The target was a carrier domain-containing protein from Actinomycetes.

Target sequence (possibly one domain of the protein): MTPAEIAALMREITEVDEIGVDDDFFHAGGKSWDALSLLVILAERSDVKLSLLDVFHTRTPSRLADLIAHRSVTER

Starting nanobody, numbered sequentially along the chain: QVQLVESGGGLVQAEGSLRLSCLVSGDVSSNFALGWYRQAPGKQREFVARIFANGLTGYADSVRGRFTISKDNSKKTLYLQMGSLQPEDTAVYYCRLISRNFYWGQGTQVTVSS

Predicted structure:
Amino acid sequence: MTPAEIAALMREITEVDEIGVDDDFFHAGGKSWDALSLLVILAERSDVKLSLLDVFHTRTPSRLADLIAHRSVTER
Amino acid sequence: QVQLVESGGGLVQAEGSLRLSCLVSGDVSSNFALGWYRQAPGKQREFVARIFANGLTGYADSVRGRFTISKDNSKKTLYLQMGSLQPEDTAVYYCRLISRNFYWGQGTQVTVSS
């Protein structure tokens, strides 16, 4: 998944229009429940296992996309 | 092929109660988030309550303690029990499913008279 795709998911989940690929999800208005909802859709769209801790540590769409890409190579 | 159909809306007096239902049809993964959102006239749609497949729930502060979200997996139905209703709860209430994709219901009108 690309940074732009993840940012679009975050915007749709939170209904916050201004989340860009380098914006901190939680500073932009994302709540813990929104992060859990993001994990649901990412798990359904990717083969990569993610946790709430992964969202807290990456914070932005760009860094989360990098983590997903890294885990896709190492976990397959 | 997922559809969400809300029901149970109507006119109710302040301090009254209503229960909304959302029938989920179609093939849905065992991993999901279901929720209720609402939109009052001239306002942005806002989150109300959410329940995950594992039963974990969350509520907006404005409804905590008054509203209860629940699900019946055998009936494929999401519920919102609304108590202590106030005029500011007047809105169209929407069911939402988050799984592989996003889905919205058509909405059901709740009107709370003073």

All structures and outcomes were computed rather than measured, so every statement about binding is a prediction drawn from the score of a modelled interface.

## Design 1: positions 98 and 100

Two CDR3 residues of the binder were replaced, isoleucine 98 to leucine and arginine 100 to glutamate. Ile98 had grazed the target's Ile13, Ser37, Val40 and Ile41, while Arg100 had packed against its Glu44 and formed a backbone hydrogen bond with its Arg45. The design scored far below the starting nanobody, which remained the baseline. No reliable pose emerged. A glutamate beside Glu44 may have been repelled, although the leucine could also have been responsible.

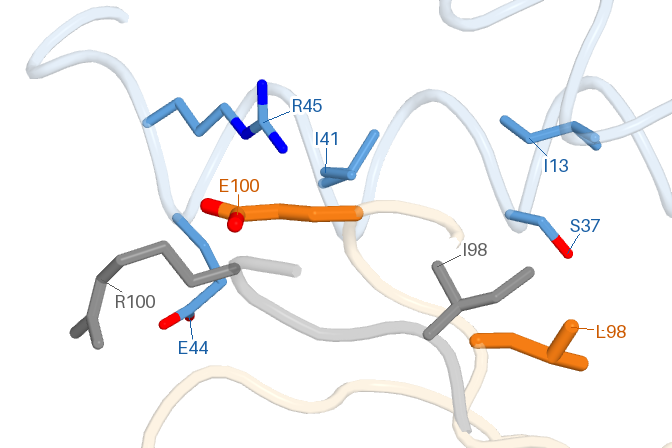
The replacements arginine 100 to glutamate and isoleucine 98 to leucine are overlaid on the baseline pose, with old side chains in gray, new ones in orange, and target Ile13, Ser37, Ile41, Glu44 and Arg45 in blue. Only one of the repeated predictions is pictured each time, with dashes for its possible hydrogen bonds; the description keeps to bonds found in a majority of the models.

## Design 2: position 96

The next replacement was arginine 96 to proline in CDR3, where the arginine had hydrogen-bonded to the backbone of target Glu12. It was expected to reduce affinity sharply, and the complex could not be modelled with confidence. Proline cannot donate that hydrogen bond, and its ring may also have distorted the base of the loop.

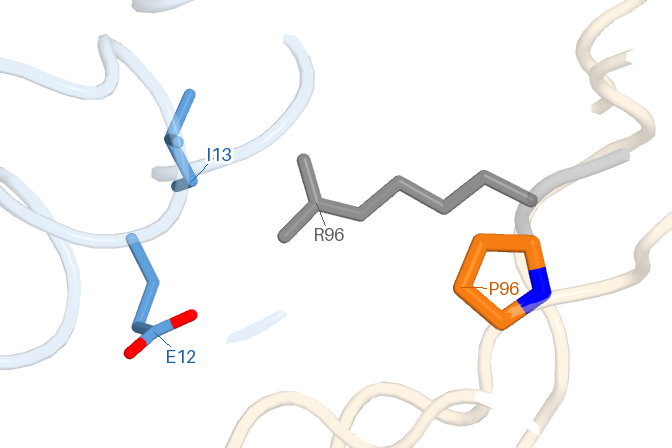
Arginine 96 to proline is shown with target Glu12 and Ile13.

## Design 3: position 52

In CDR2, phenylalanine 52 was changed to leucine. The ring had rested on the target's Leu36, Ser37 and Val40. The design scored level with the baseline and was not retained. Leucine only brushed Val40, and the binder also lost the salt bridge from Arg50 to target Asp34 and the packing of Leu56 on target Trp33. The contacts did not explain why these losses cost so little.

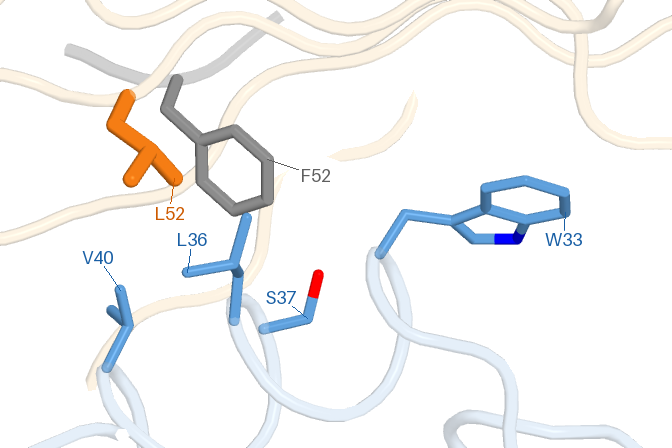
Phenylalanine 52 to leucine is shown with target Trp33, Leu36, Ser37 and Val40.

## Design 4: positions 50 and 101

Arginine 50 to lysine in CDR2 was combined with asparagine 101 to aspartate in CDR3. Arg50 had formed a salt bridge with target Asp34 and hydrogen bonds to Ser37 and the backbone of Trp33; Asn101 had lain in marginal contact with target Arg45. Superior by the score, this design became the baseline with both replacements. Lys50 kept only the bond to Ser37, and Leu56 no longer packed on target Trp33, but Asp101 formed a salt bridge with target Arg45. The new charge pair may have helped, though neither replacement was tested alone.

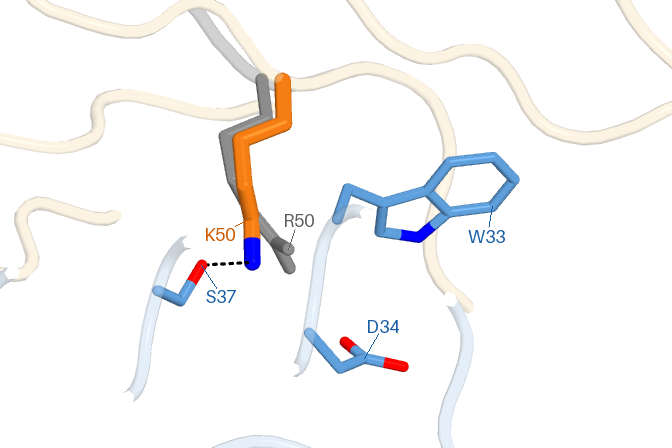
Arginine 50 to lysine is shown with target Trp33, Asp34 and Ser37.

## Design 5: position 52

Phenylalanine 52, which in the new baseline packed on the target's Trp33, Leu36, Ser37 and Val40, was changed to tyrosine. The design fell far below the baseline in score and yielded no trustworthy pose. As tyrosine adds only a hydroxyl, this largely hydrophobic site probably lacked either room or a bonding partner for it.

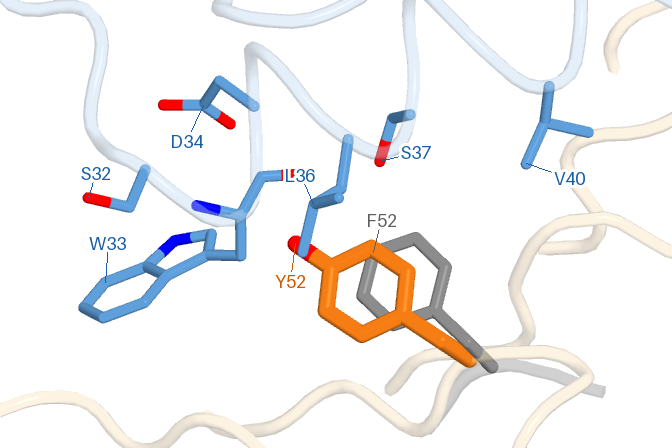
Phenylalanine 52 to tyrosine is overlaid on the baseline pose near target Trp33, Leu36, Ser37 and Val40.

## Design 6: positions 52 and 98

Phenylalanine 52 to arginine was paired with isoleucine 98 to leucine. The ring had covered the same patch, from target Trp33 to Val40, and Ile98 had packed on target Ile41. A large reduction in affinity was expected, and the binder's placement was uncertain. Burying a charge on that patch would plausibly be costly, but the effect could not be separated from that of Leu98.

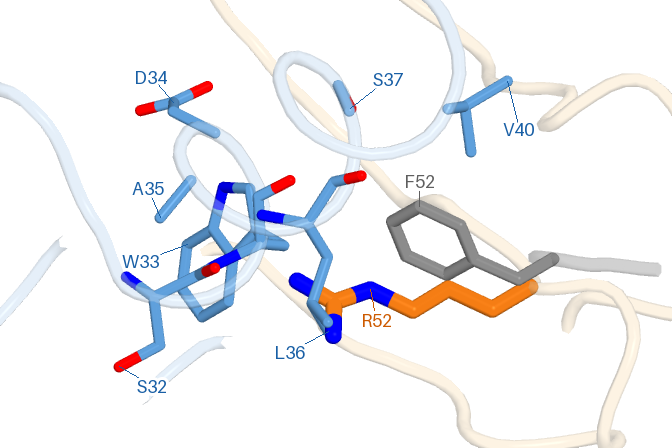
Phenylalanine 52 to arginine is overlaid on the baseline pose near target Trp33, Asp34, Leu36, Ser37 and Val40.

## Design 7: position 56

Leucine 56 in CDR2, by then only just reaching target Leu36, was changed to phenylalanine. This replacement was expected to enhance affinity and was carried forward. Phe56 packed against Leu36, suggesting that the larger ring closed a gap between two hydrophobic surfaces.

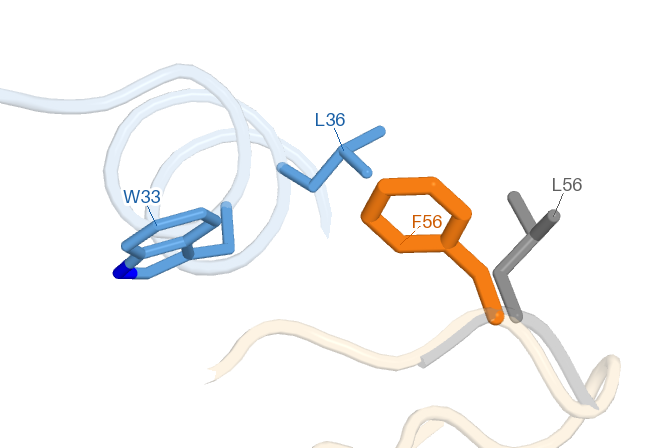
Leucine 56 to phenylalanine is shown with target Trp33 and Leu36.

## Design 8: positions 98 and 102

The replacements here were isoleucine 98 to tyrosine and phenylalanine 102 to lysine, both in CDR3. Ile98 had packed on target Ile41, and Phe102 on the target's Leu9, Glu12, Ile13 and Ile41. By the score the design was greatly inferior to the baseline, and no dependable complex was obtained. Tyrosine may have been too bulky, or lysine too polar, for this mostly aliphatic surface.

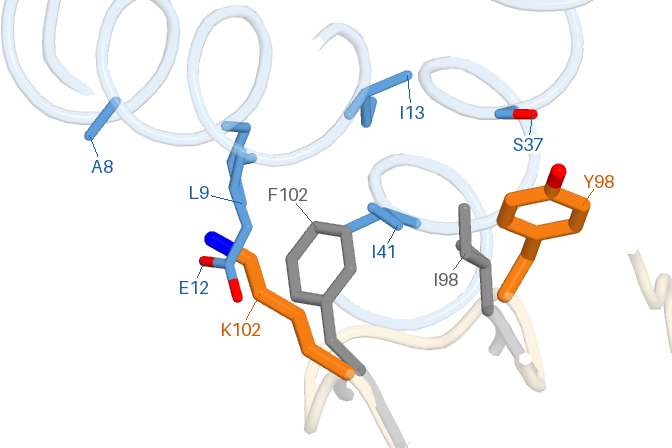
Phenylalanine 102 to lysine and isoleucine 98 to tyrosine are overlaid on the baseline pose near target Leu9, Glu12, Ile13 and Ile41.

## Design 9: positions 50 and 102

Lysine 50 and phenylalanine 102 were both changed to histidine. In the current baseline, Lys50 had a salt bridge to target Asp34 as well as its hydrogen bond to Ser37, while Phe102 lay on the target's Leu9, Glu12, Ile13 and Ile41. The pair scored far below the baseline, leaving the binding mode unresolved. Histidine is shorter than lysine, usually uncharged, and more polar than phenylalanine, so either site could have suffered.

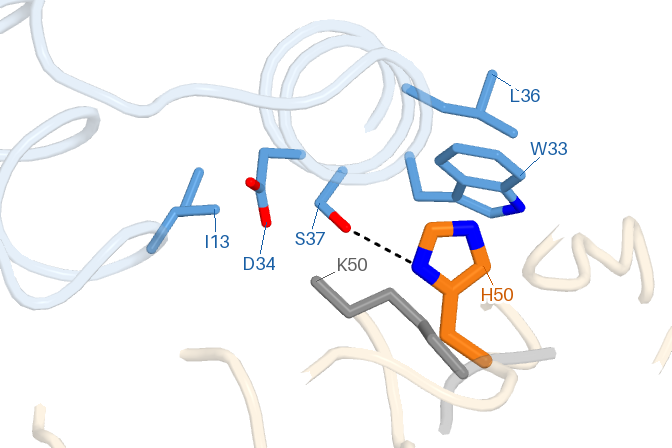
Lysine 50 to histidine is shown with target Trp33, Asp34 and Ser37.

## Design 10: position 32

In CDR1, phenylalanine 32 was changed to asparagine, removing a ring that had only skimmed target Val40. Expected affinity was essentially unchanged, and the baseline was kept. Asn32 touched Val40 just as lightly, so the ring probably contributed little to the interface.

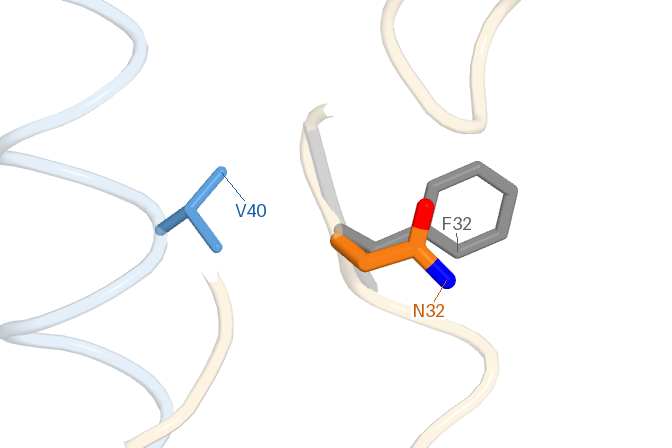
Phenylalanine 32 to asparagine is shown with target Val40.

## Design 11: position 99

Serine 99 in CDR3, in light contact with the target's Val40, Ile41 and Glu44, was changed to methionine. The design proved markedly inferior by the score. Met99 made the same faint contacts, and binder Arg96 gained a salt bridge with target Glu12. However, the binder lost hydrogen bonds from Ser29 to target Glu44 and from Arg96 to the backbone of target Ile13, along with the packing of Trp104 on target Glu15. The longer side chain may have shifted the binder without adding useful packing.

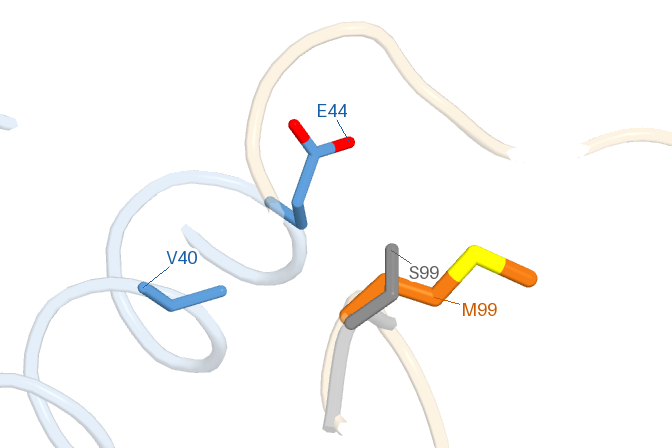
Serine 99 to methionine is shown with target Val40 and Glu44.

## Design 12: position 101

Aspartate 101, the salt-bridge partner of target Arg45, was changed to tryptophan. The score was comparable to that of the baseline, which retained its aspartate. Trp101 packed against the same arginine, and an aromatic ring beside a cation may have compensated for the lost charge pair. The salt bridge itself thus appeared dispensable.

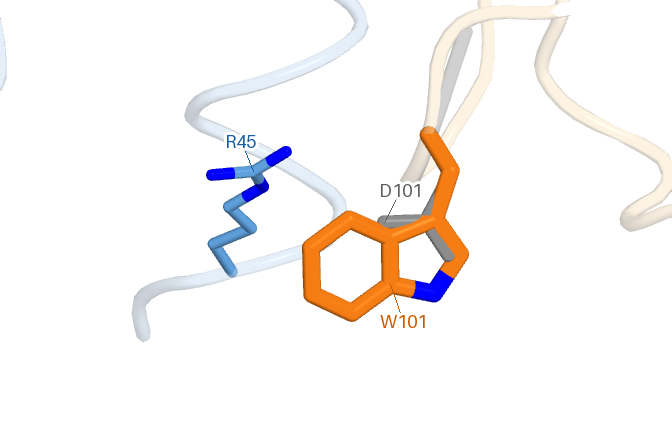
Aspartate 101 to tryptophan is shown with target Arg45.

## Design 13: position 58

Glycine 58 in CDR2 had made slight contact with target Trp33 and was changed to phenylalanine. The design scored above the baseline and succeeded it. Phe58 packed on the target's Trp33 and Leu36, and binder Ile98 gained packing on target Ser37. Meanwhile Lys50 lost its salt bridge to target Asp34, Phe52 its packing on Trp33, and Phe56 its packing on Leu36. The new ring apparently took over this hydrophobic patch and covered it well enough to outweigh those losses.

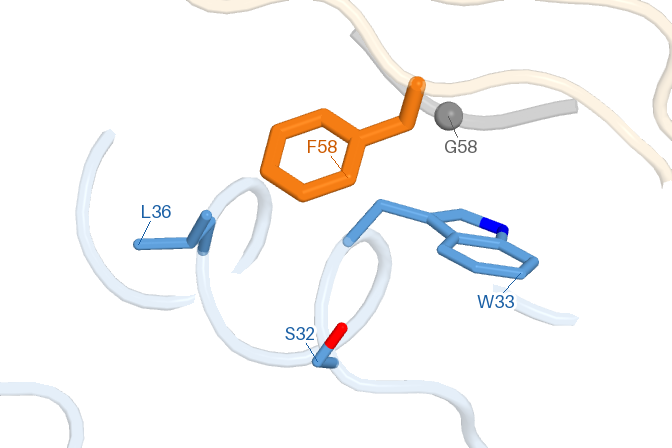
Glycine 58 to phenylalanine is shown with target Ser32, Trp33 and Leu36.

## Design 14: position 33

The binder's alanine 33, a CDR1 residue that lightly touched target Ser37 and Val40, was changed to glycine. Affinity was expected to drop steeply, and modelling did not settle on a credible pose. Such sparse contacts did not account for the effect; glycine may instead have loosened the binder's backbone.

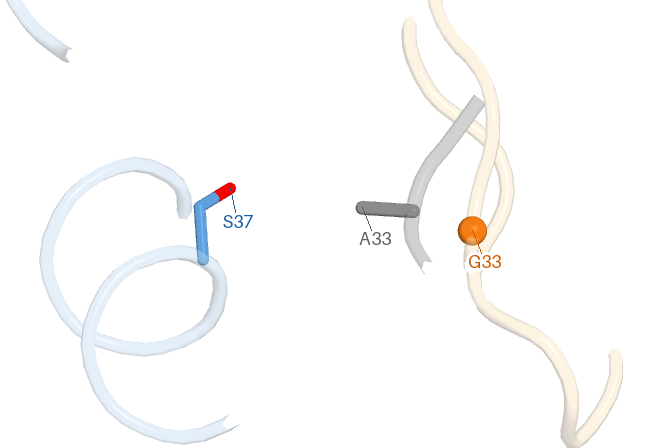
Alanine 33 to glycine is overlaid on the baseline pose beside target Ser37.

## Design 15: position 98

Isoleucine 98, now packed on both Ser37 and Ile41 of the target, was changed to valine. This design scored far below the baseline. Val98 still packed on Ile41 but no longer on Ser37. A large penalty for one carbon suggested a closely fitted site, consistent with the poor scores of the paired designs carrying leucine or tyrosine there.

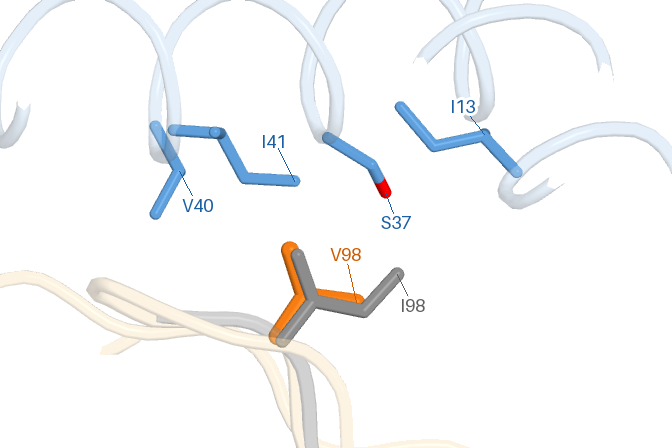
Isoleucine 98 to valine is shown with target Ile13, Ser37, Val40 and Ile41.

## Design 16: positions 96 and 99

Arginine 96 to leucine was combined with serine 99 to isoleucine. Arg96 had hydrogen-bonded to the backbone of target Glu12 and Ile13, and Ser99 had grazed the target's Val40, Ile41 and Glu44. The combination was expected to reduce affinity substantially, and its pose remained in doubt. Leucine cannot supply those hydrogen bonds and isoleucine may have crowded position 99; either would agree with the earlier single replacements.

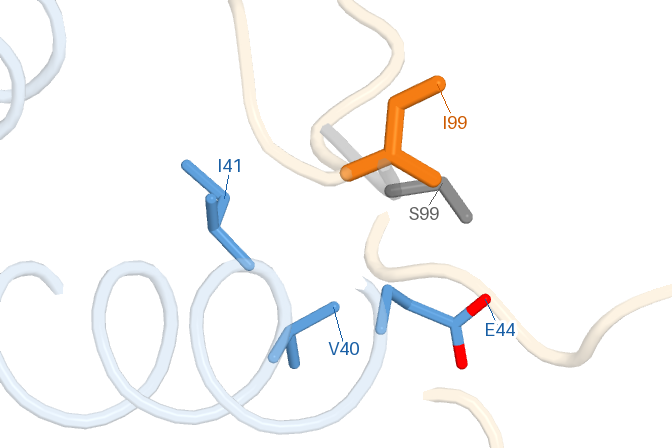
Serine 99 to isoleucine is overlaid on the baseline pose near target Val40, Ile41 and Glu44.

## Design 17: positions 32 and 100

Phenylalanine 32 to methionine accompanied arginine 100 to tyrosine. Phe32 had been at the fringe of target Val40, whereas Arg100 had packed on the target's Glu44 and Arg45 and hydrogen-bonded to both. The result was far inferior by the score, with no convincing arrangement of the two chains. Because position 32 had tolerated asparagine, loss of the arginine was the likelier cause, although it was not isolated.

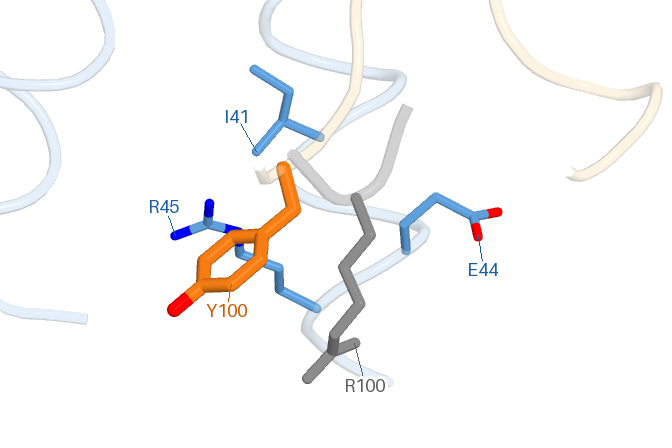
Arginine 100 to tyrosine is overlaid on the baseline pose near target Ile41, Glu44 and Arg45.

## The best design and the target's preferences

Design 13 was the best overall, scoring far above the starting nanobody with a confidently predicted interface. It carried arginine 50 to lysine, leucine 56 to phenylalanine, glycine 58 to phenylalanine and asparagine 101 to aspartate.

Final sequence: QVQLVESGGGLVQAEGSLRLSCLVSGDVSSNFALGWYRQAPGKQREFVAKIFANGFTFYADSVRGRFTISKDNSKKTLYLQMGSLQPEDTAVYYCRLISRDFYWGQGTQVTVSS

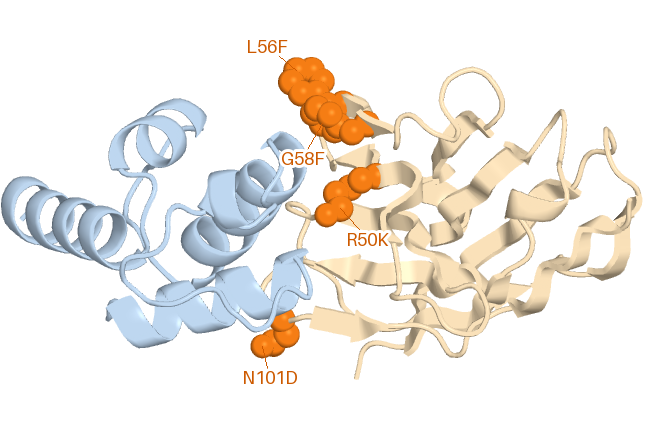
The final complex is shown with the target in pale blue, the binder in pale orange, and side chains that differ from the start as orange spheres.

The predictions favored hydrophobic coverage of two target patches. Trp33, Leu36, Ser37 and Val40 were covered by the binder's Phe52 and Phe58, with framework Phe47 also on Trp33. Position 52 tolerated leucine but not tyrosine, and Phe56 helped when introduced, although it ultimately lost its packing. The second patch, around target Leu9, Ile13 and Ile41, was served by Phe102 and Ile98, and even valine at 98 was disfavored.

Polar contacts bordered these patches. The favored binder used Arg96 to reach the backbone of target Glu12 and Ile13, Lys50 for target Ser37, Ser29, Asn31 and Arg100 for target Glu44, and framework Arg45 for target Glu15. Opposite the target's Arg45, either aspartate or tryptophan served at position 101.

The predictions argued against enlarging the binder's Ser99, reducing Ala33 to glycine or giving up Arg96. Replacing Arg100 or Phe102 also appeared unfavorable, although that evidence came only from paired replacements.